Interface mutations in a nanobody designed against archaeal elongation factor 1-beta

The nanobody covered a patch of β-strands on archaeal elongation factor 1-beta, where small and hydrophobic residues lay among charged arginine and glutamate side chains. All structures and binding outcomes described here were computed, and none was measured.

Target sequence: MGEVGMQYRVLPEGLDVDLDKLKHEIAKALPKEAALRASETRPVAYGLNALHVLIVIDDKKGGAEQIEDAISKVPGVQSVEIVEMGLL

Starting nanobody: EVQLLESGGGEVQPGGSLRLSCAASGFSITIARMSWYRQAPGKQREWVSEIALFSRTNYAESVKGRFTISRDNAKNTLYLQMSSLRAEDTAVYYCAKGGIFGRRGEVDHWGQGTLVTVKP

Predicted structure:
């Protein structure tokens, strides 16, 4: 099955953002064709952590361009940027 | 529970070939960074090869062109095909699991190891 994977780095608005809750809200915000496959918290600097997420979508159904925008609108997200993408 | 079980080690003549296997359970090897390491007697454990997200592979310079890492996602099994083996390849070979975003050296779990002996 041809799936496209996209790794995003999600920076929270501040240290008070619960990253487990943020992960859950991101998963809920994705279009139906996309799924959060995995996530991991990674330190950035000065005690701040980023949430790394692997989002997958069927490469034949489209909608990949909507993923970044969907994540960016989740409350608590300061920024989102793509780190890497590829076929799974 | 994460488990890694290596097999396929043994004795081989110089120039010979072996295929190591690492059966994984408790997680999917499709998205985890999977690696092989080795440890020769009296030496520190050293990284040999990895297969990462999107099937990107990397090799230590000492094995490049001779070893091939691969995985079979249906069998949840990691492989290391070794060819043109040399005496300096003699070591215990370990399967290692990292995270999908981890760097080389950030190992979550180790296998028990399988011994490869290349006779001089």
């Amino acid at each position: 099955m041809g799936e496209v994977g996209m790794q995003y780095r999600v920076l929270p608005e501040g240290l008070d953002v619960d990253l487990d809750k943020l992960k859950h809200e991101i998963a809920k915000a994705l279009p139906k064709e996309a799924a959060l496959r995995a996530s991991e918290t990674r330190p950035v600097a000065y005690g701040l952590n980023a949430l790394h997420v692997l989002i997958v979508i069927d490469d034949k159904k489209g909608g990949a361009e909507q993923i970044e925008d969907a994540i960016s609108k989740v409350p608590g997200v300061q920024s989102v940027e793509i780190v890497e993408m590829g076929l799974l | 529970e994460v488990q890694l079980l290596e097999s396929g080690g043994g004795e081989v003549q110089p120039g010979g070939s072996l295929r190591l296997s690492c059966a994984a359970s408790g997680f999917s090897i499709t998205i985890a960074r999977m690696s092989w390491y080795r440890q020769a007697p009296g030496k520190q454990r050293e990284w040999v090869s990895e297969i990462a997200l999107f099937s990107r592979t990397n090799y230590a310079e000492s094995v490049k062109g001779r070893f091939t890492i691969s995985r079979d996602n249906a069998k949840n099994t990691l492989y290391l095909q070794m060819s043109s083996l040399r005496a300096e390849d003699t070591a215990v070979y370990y399967c290692a699991k990292g995270g999908i975003f981890g760097r080389r050296g950030e190992v979550d779990h180790w296998g028990q190891g399988t011994l490869v002996t290349v006779k001089p």

Residues were numbered sequentially along each chain, not by an antibody scheme. Initially, binder Ile31 (CDR1) and Leu53 (CDR2) rested against target Leu54. Binder Phe54 (CDR2) lay over target Gly5, Glu84, Met85, Gly86 and Leu88, and binder Phe101 (CDR3) over target Gln7, Ser39, Glu40, His52 and Val53. Salt bridges joined binder Arg56 to target Glu84 and binder Glu106 to target Arg42. A script chose the mutations, all in the nanobody, and applied them to the best design so far, called the working design, against which each result was judged.

The design p.Leu53Phe + p.Phe54Thr + p.Gly99Tyr was strongly disfavored by the calculation. It enlarged the side chains next to target Leu54 and Glu40 and removed the ring covering target Gly5 and Gly86. No reliable binding mode emerged, and the loss could not be assigned to one mutation.

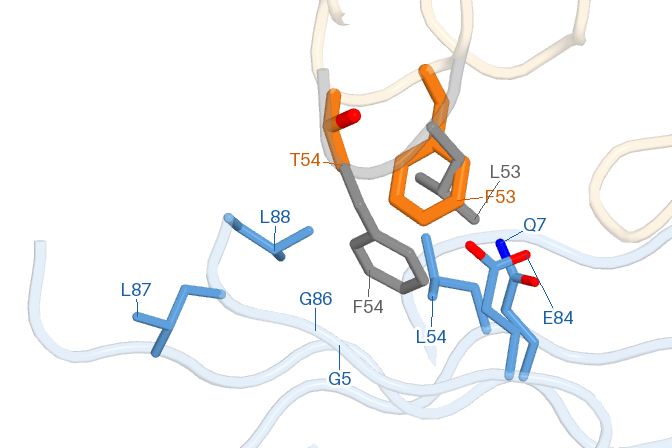
p.Phe54Thr and p.Leu53Phe near target Gly5, Leu54 and Gly86, with old side chains in gray, new ones in orange and target residues in blue. Throughout, dashed lines are the polar contacts of just the one model drawn; only those that persist from model to model count as bonds in the text.

For p.Phe54Glu + p.Phe101Arg + p.Arg103His, the predicted effect was strongly negative. The nanobody could no longer be placed with confidence. Both interface phenylalanines had become charged residues, which are probably costly to bury at these sites.

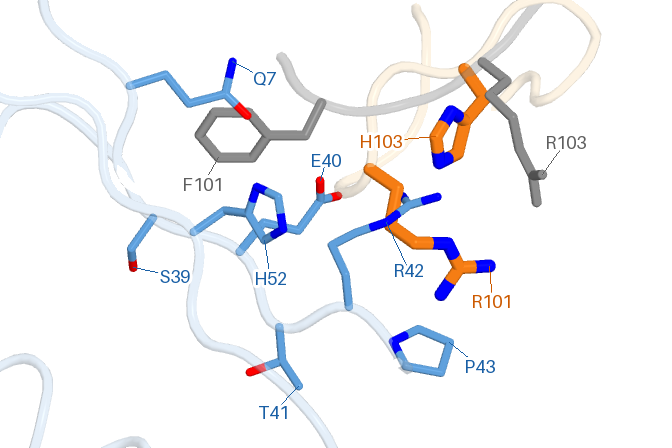
p.Phe101Arg and p.Arg103His, overlaid on the earlier pose, near target Glu40, Arg42 and His52.

The single mutation p.Phe54Gln ranked far worse. Losing this one ring was enough to leave the complex poorly defined. Glycines such as target Gly5 and Gly86 expose the strand backbone, a flat surface that plausibly suited an aromatic ring better than a flexible amide.

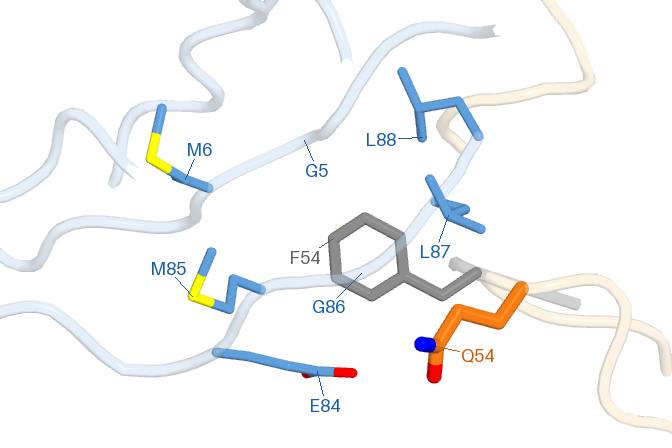
p.Phe54Gln beside target Gly5, Met85 and Gly86.

The mutation p.Phe54Asn was predicted to impair binding severely. The shorter amide also gave no dependable pose, presumably because it could not cover the target surface around Gly86 and Leu88.

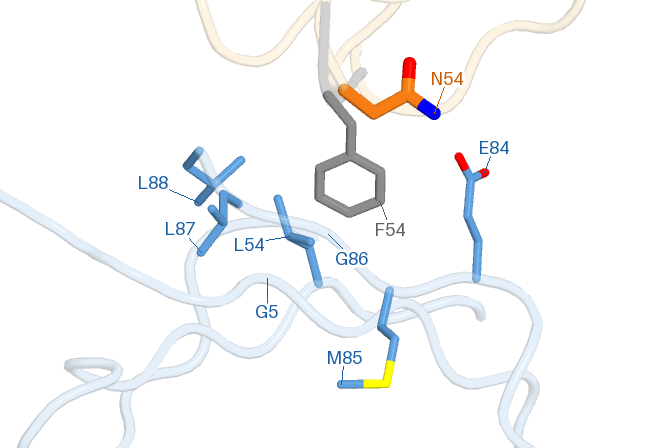
p.Phe54Asn, overlaid on the earlier pose, beside target Gly5, Gly86 and Leu88.

With p.Phe54Pro, the design was heavily disfavored, and its placement was uncertain. Proline is nonpolar but offers no aromatic face to the target glycines, and it may also have distorted CDR2.

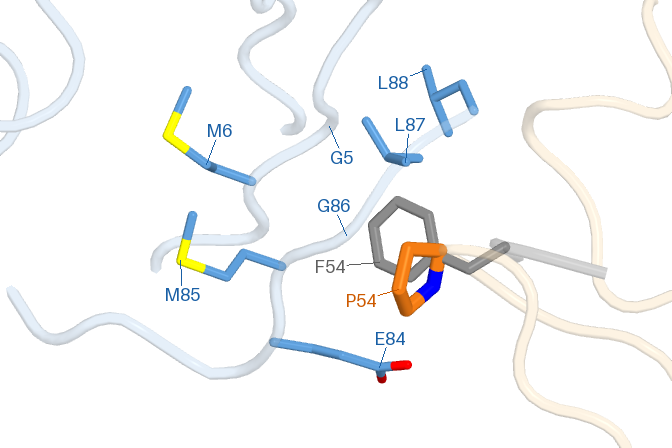
p.Phe54Pro near target Gly5, Glu84 and Gly86.

The combination p.Gly99Asn + p.Phe101His + p.Arg103Gln was expected to reduce affinity greatly. It removed a positive charge near target Arg42 but put a smaller, more polar ring where phenylalanine had met target His52 and Val53. No convincing complex remained; the ring change was a plausible but unisolated cause.

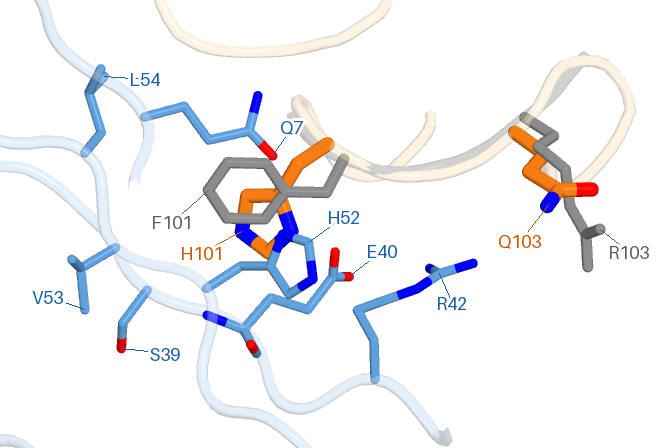
p.Phe101His and p.Arg103Gln, overlaid on the earlier pose, near target Arg42, His52 and Val53.

The design p.Phe54Trp + p.Arg56His + p.Phe101Met ranked far worse and had no trustworthy pose. Both phenylalanine sites stayed hydrophobic, but their shapes changed, and the arginine that paired with target Glu84 was gone. Hydrophobicity at those sites was apparently not enough on its own.

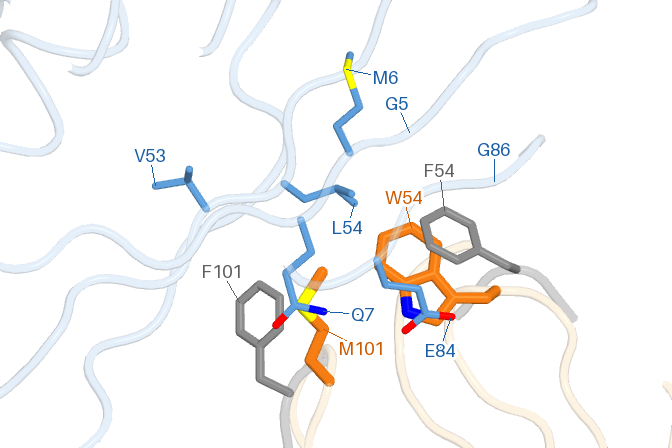
p.Phe54Trp and p.Phe101Met, overlaid on the earlier pose, near target Gly5, Gln7, Val53 and Gly86.

The mutation p.Ile31Leu was predicted to improve binding. Isoleucine had contacted target Leu54, whereas leucine lay against target Arg37, and binder Phe54 and Phe101 both gained contact with target Leu54. Moving the side-chain branch away from the backbone may have let the rings close around that leucine. This became the working design.

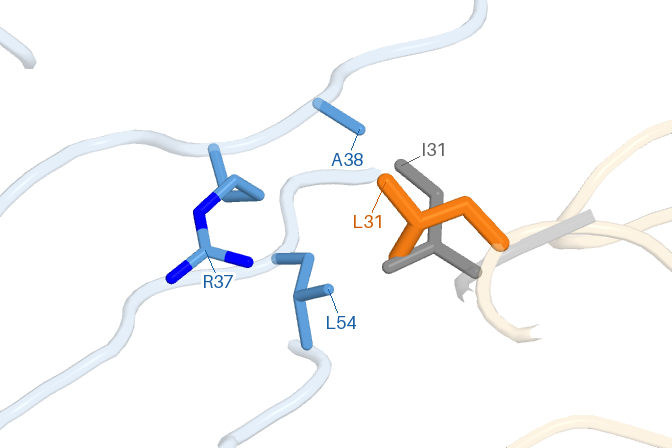
p.Ile31Leu with target Arg37, Ala38 and Leu54.

Adding p.Ala32Ser + p.Ser55Gly + p.Gly99Pro left the ranking essentially unchanged. Binder positions 32 and 55 had no persistent target contact before or after, and the proline only grazed target Glu40 and Arg42. The set was not retained.

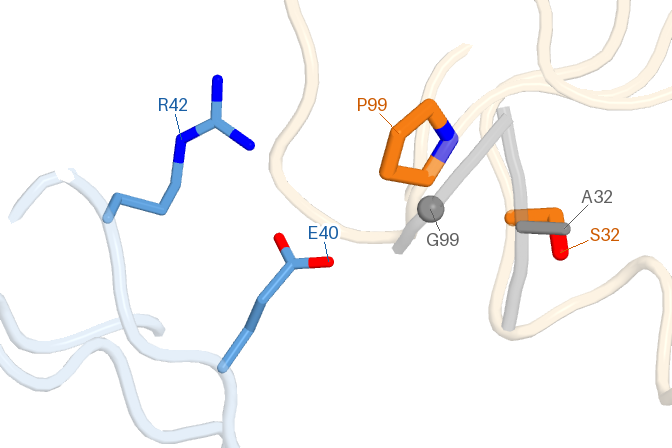
p.Gly99Pro and p.Ala32Ser with target Glu40 and Arg42.

The calculation favored p.Thr30Ile + p.Arg103Gly + p.Val107Ile. Binder Arg103 had held a positive charge close to target Arg42, and glycine removed it while keeping a marginal contact. Binder Ile30 newly brushed target Arg37 and Leu88, while position 107 still made no lasting contact. Relief of repulsion was a reasonable explanation, although the mutations were not separated. All three were carried forward.

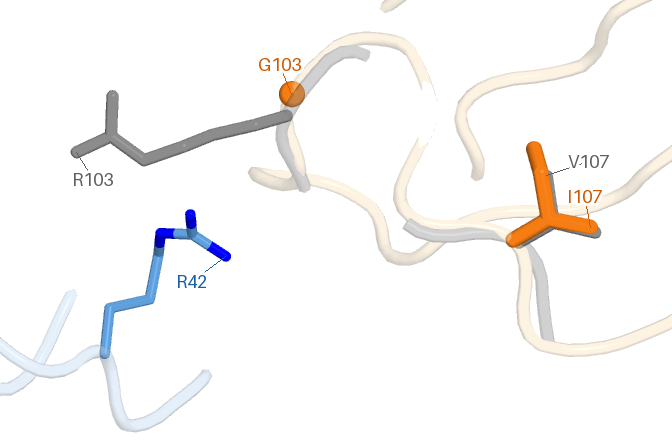
p.Arg103Gly and p.Val107Ile with target Arg42.

The predicted effect of p.Ile100Thr + p.Phe101Leu + p.Glu106Asp was strongly negative, and no binding mode was well supported. The design lost the ring that spanned the target from Gln7 to Leu54, shortened the acid paired with target Arg42, and made a light contact near target Ala38 more polar. Any of these could have contributed.

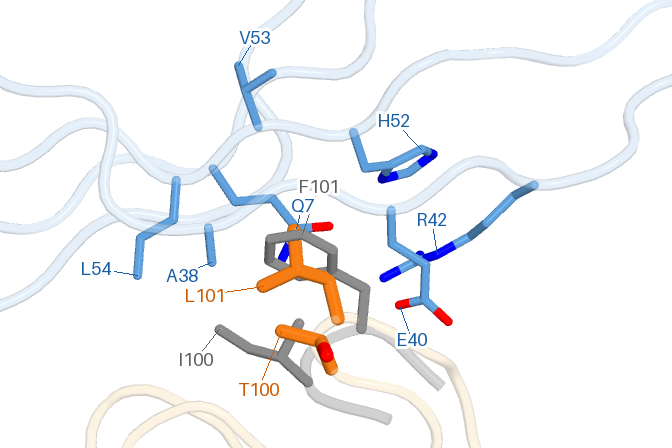
p.Phe101Leu and p.Ile100Thr near target Gln7, Ala38, Glu40 and Leu54.

The design p.Leu31Glu ranked worse. Glutamate kept the contact with target Arg37 and added a salt bridge to it, and binder Phe101 gained contact with target Ala38, so the contacts alone did not explain the result. The cost of desolvating a carboxylate beside a hydrophobic patch may have outweighed the new pairing.

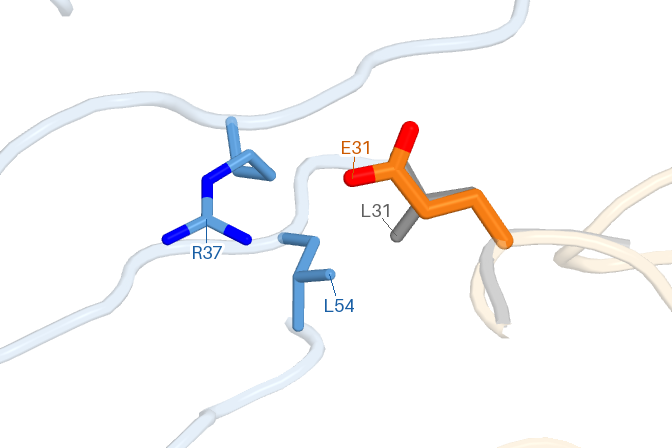
p.Leu31Glu with target Arg37 and Leu54.

Taken alone, p.Gly99Pro was expected to enhance affinity. Glycine had lightly touched target Glu40, and proline only skimmed target Glu40 and Arg42, but neighboring binder Ile100 now pressed against target Glu40 and formed a backbone hydrogen bond to it. Proline may have steadied CDR3, and it joined the working design. Its earlier neutral result could have reflected either the accompanying mutations or the different background, which still contained binder Arg103.

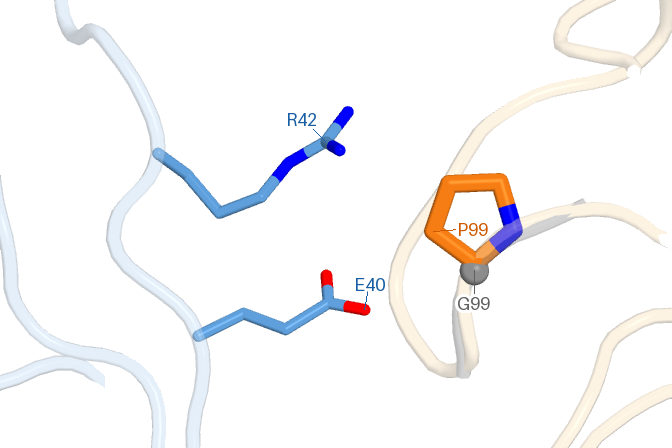
p.Gly99Pro beside target Glu40 and Arg42.

The mutation p.Ile100Met was disfavored by the calculation. The backbone hydrogen bond to target Glu40 persisted, but side-chain packing shifted from that residue to target Ala38. The β-branched isoleucine probably fitted this spot better than flexible methionine.

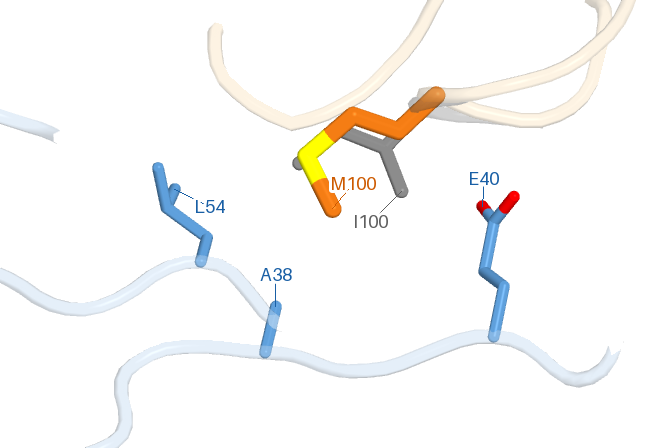
p.Ile100Met with target Ala38, Glu40 and Leu54.

Together, p.Ser28Pro + p.Pro99Ser + p.Ile100Leu were predicted to impair binding. Binder Ser99 gained a hydrogen bond to target Glu40, but position 100 lost both its bond and its packing there, making only faint contact with target Ala38 and Leu54. Binder Phe101 gained contact with target Ala38, and position 28 remained without a stable partner. The new contacts apparently did not offset replacing the proline and isoleucine.

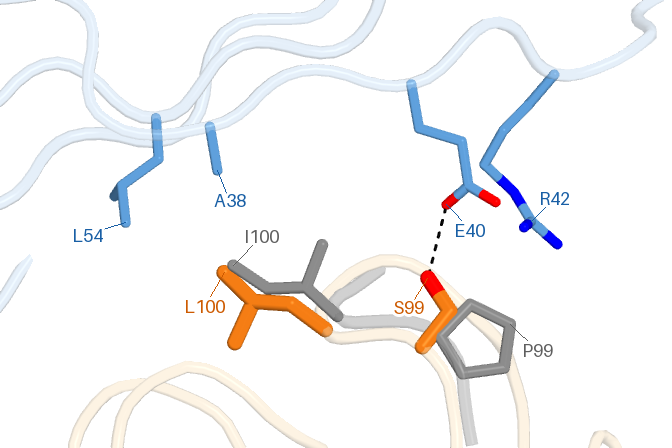
p.Ile100Leu and p.Pro99Ser near target Ala38, Glu40, Arg42 and Leu54.

For p.Gly103Ala, the predicted effect was roughly neutral, and glycine was kept. Either residue made only glancing contact with target Arg42. Binder Arg56 gained a hydrogen bond to the backbone of target Met85, while binder Ile100 lost its bond and packing with target Glu40. These changes may have canceled, or each may have mattered little.

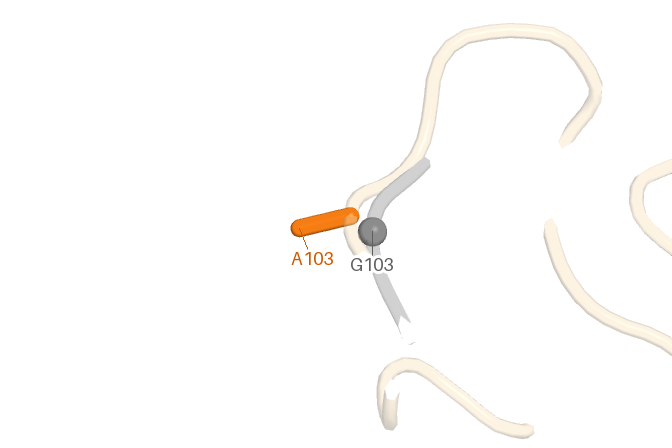
Close-up of p.Gly103Ala in the nanobody.

The design p.Leu31Tyr + p.Arg56Tyr + p.Ile100Lys ranked far worse and could not be positioned reliably. It removed the salt bridge to target Glu84, added bulk beside target Arg37 and replaced the isoleucine lying on target Glu40. Any attraction between lysine and that glutamate was seemingly insufficient to compensate.

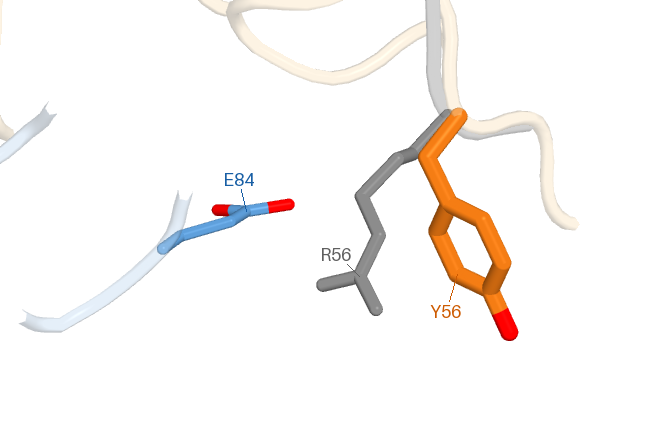
p.Arg56Tyr, overlaid on the earlier pose, with target Glu84.

The set p.Arg56Thr + p.Pro99Ala + p.Phe101Met was expected to reduce affinity sharply. It gave up the pairing with target Glu84, the proline restraint and the ring against target His52, Val53 and Leu54. The modelled complex was too uncertain to interpret, and the individual contributions were unresolved.

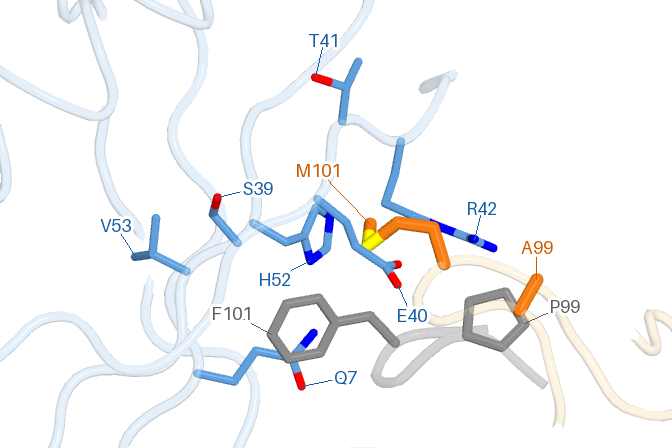
p.Phe101Met and p.Pro99Ala, overlaid on the earlier pose, near target Glu40, His52 and Val53.

The best design overall carried p.Thr30Ile + p.Ile31Leu + p.Gly99Pro + p.Arg103Gly + p.Val107Ile. It ranked far better than the starting nanobody, and its interface was predicted with moderate confidence.

Final nanobody: EVQLLESGGGEVQPGGSLRLSCAASGFSIILARMSWYRQAPGKQREWVSEIALFSRTNYAESVKGRFTISRDNAKNTLYLQMSSLRAEDTAVYYCAKGPIFGGRGEIDHWGQGTLVTVKP

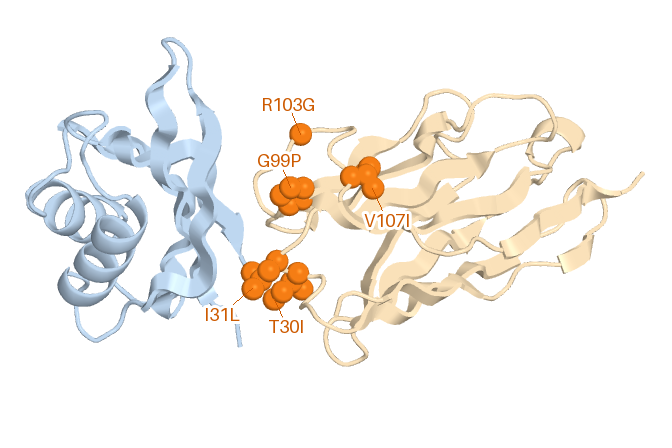
The final complex, with the target in pale blue, the nanobody in pale orange and side chains that differ from the start as orange spheres.

The predictions favored a binder with two phenylalanines on the target strands: Phe54 over target Gly5 and Gly86, and Phe101 against target Gln7, Ser39, Glu40, His52 and Val53, both joining binder Leu53 around target Leu54. Every design that replaced either ring ranked far worse, although only binder Phe54 was tested alone, against amides and proline. Designs that ranked well also kept binder Arg56 opposite target Glu84 and binder Glu106 opposite target Arg42, but these salt bridges were altered only alongside other mutations.

Around this core, the calculation preferred leucine at binder position 31 against target Arg37, proline at 99, and isoleucine at 100 against target Glu40. At binder position 103, a small uncharged residue appeared suitable, with glycine and alanine about equal. The predictions argued against replacing the phenylalanines, against methionine at 100, probably against a positive charge beside target Arg42, and against trading the leucine at 31 for glutamate, even though it formed a salt bridge.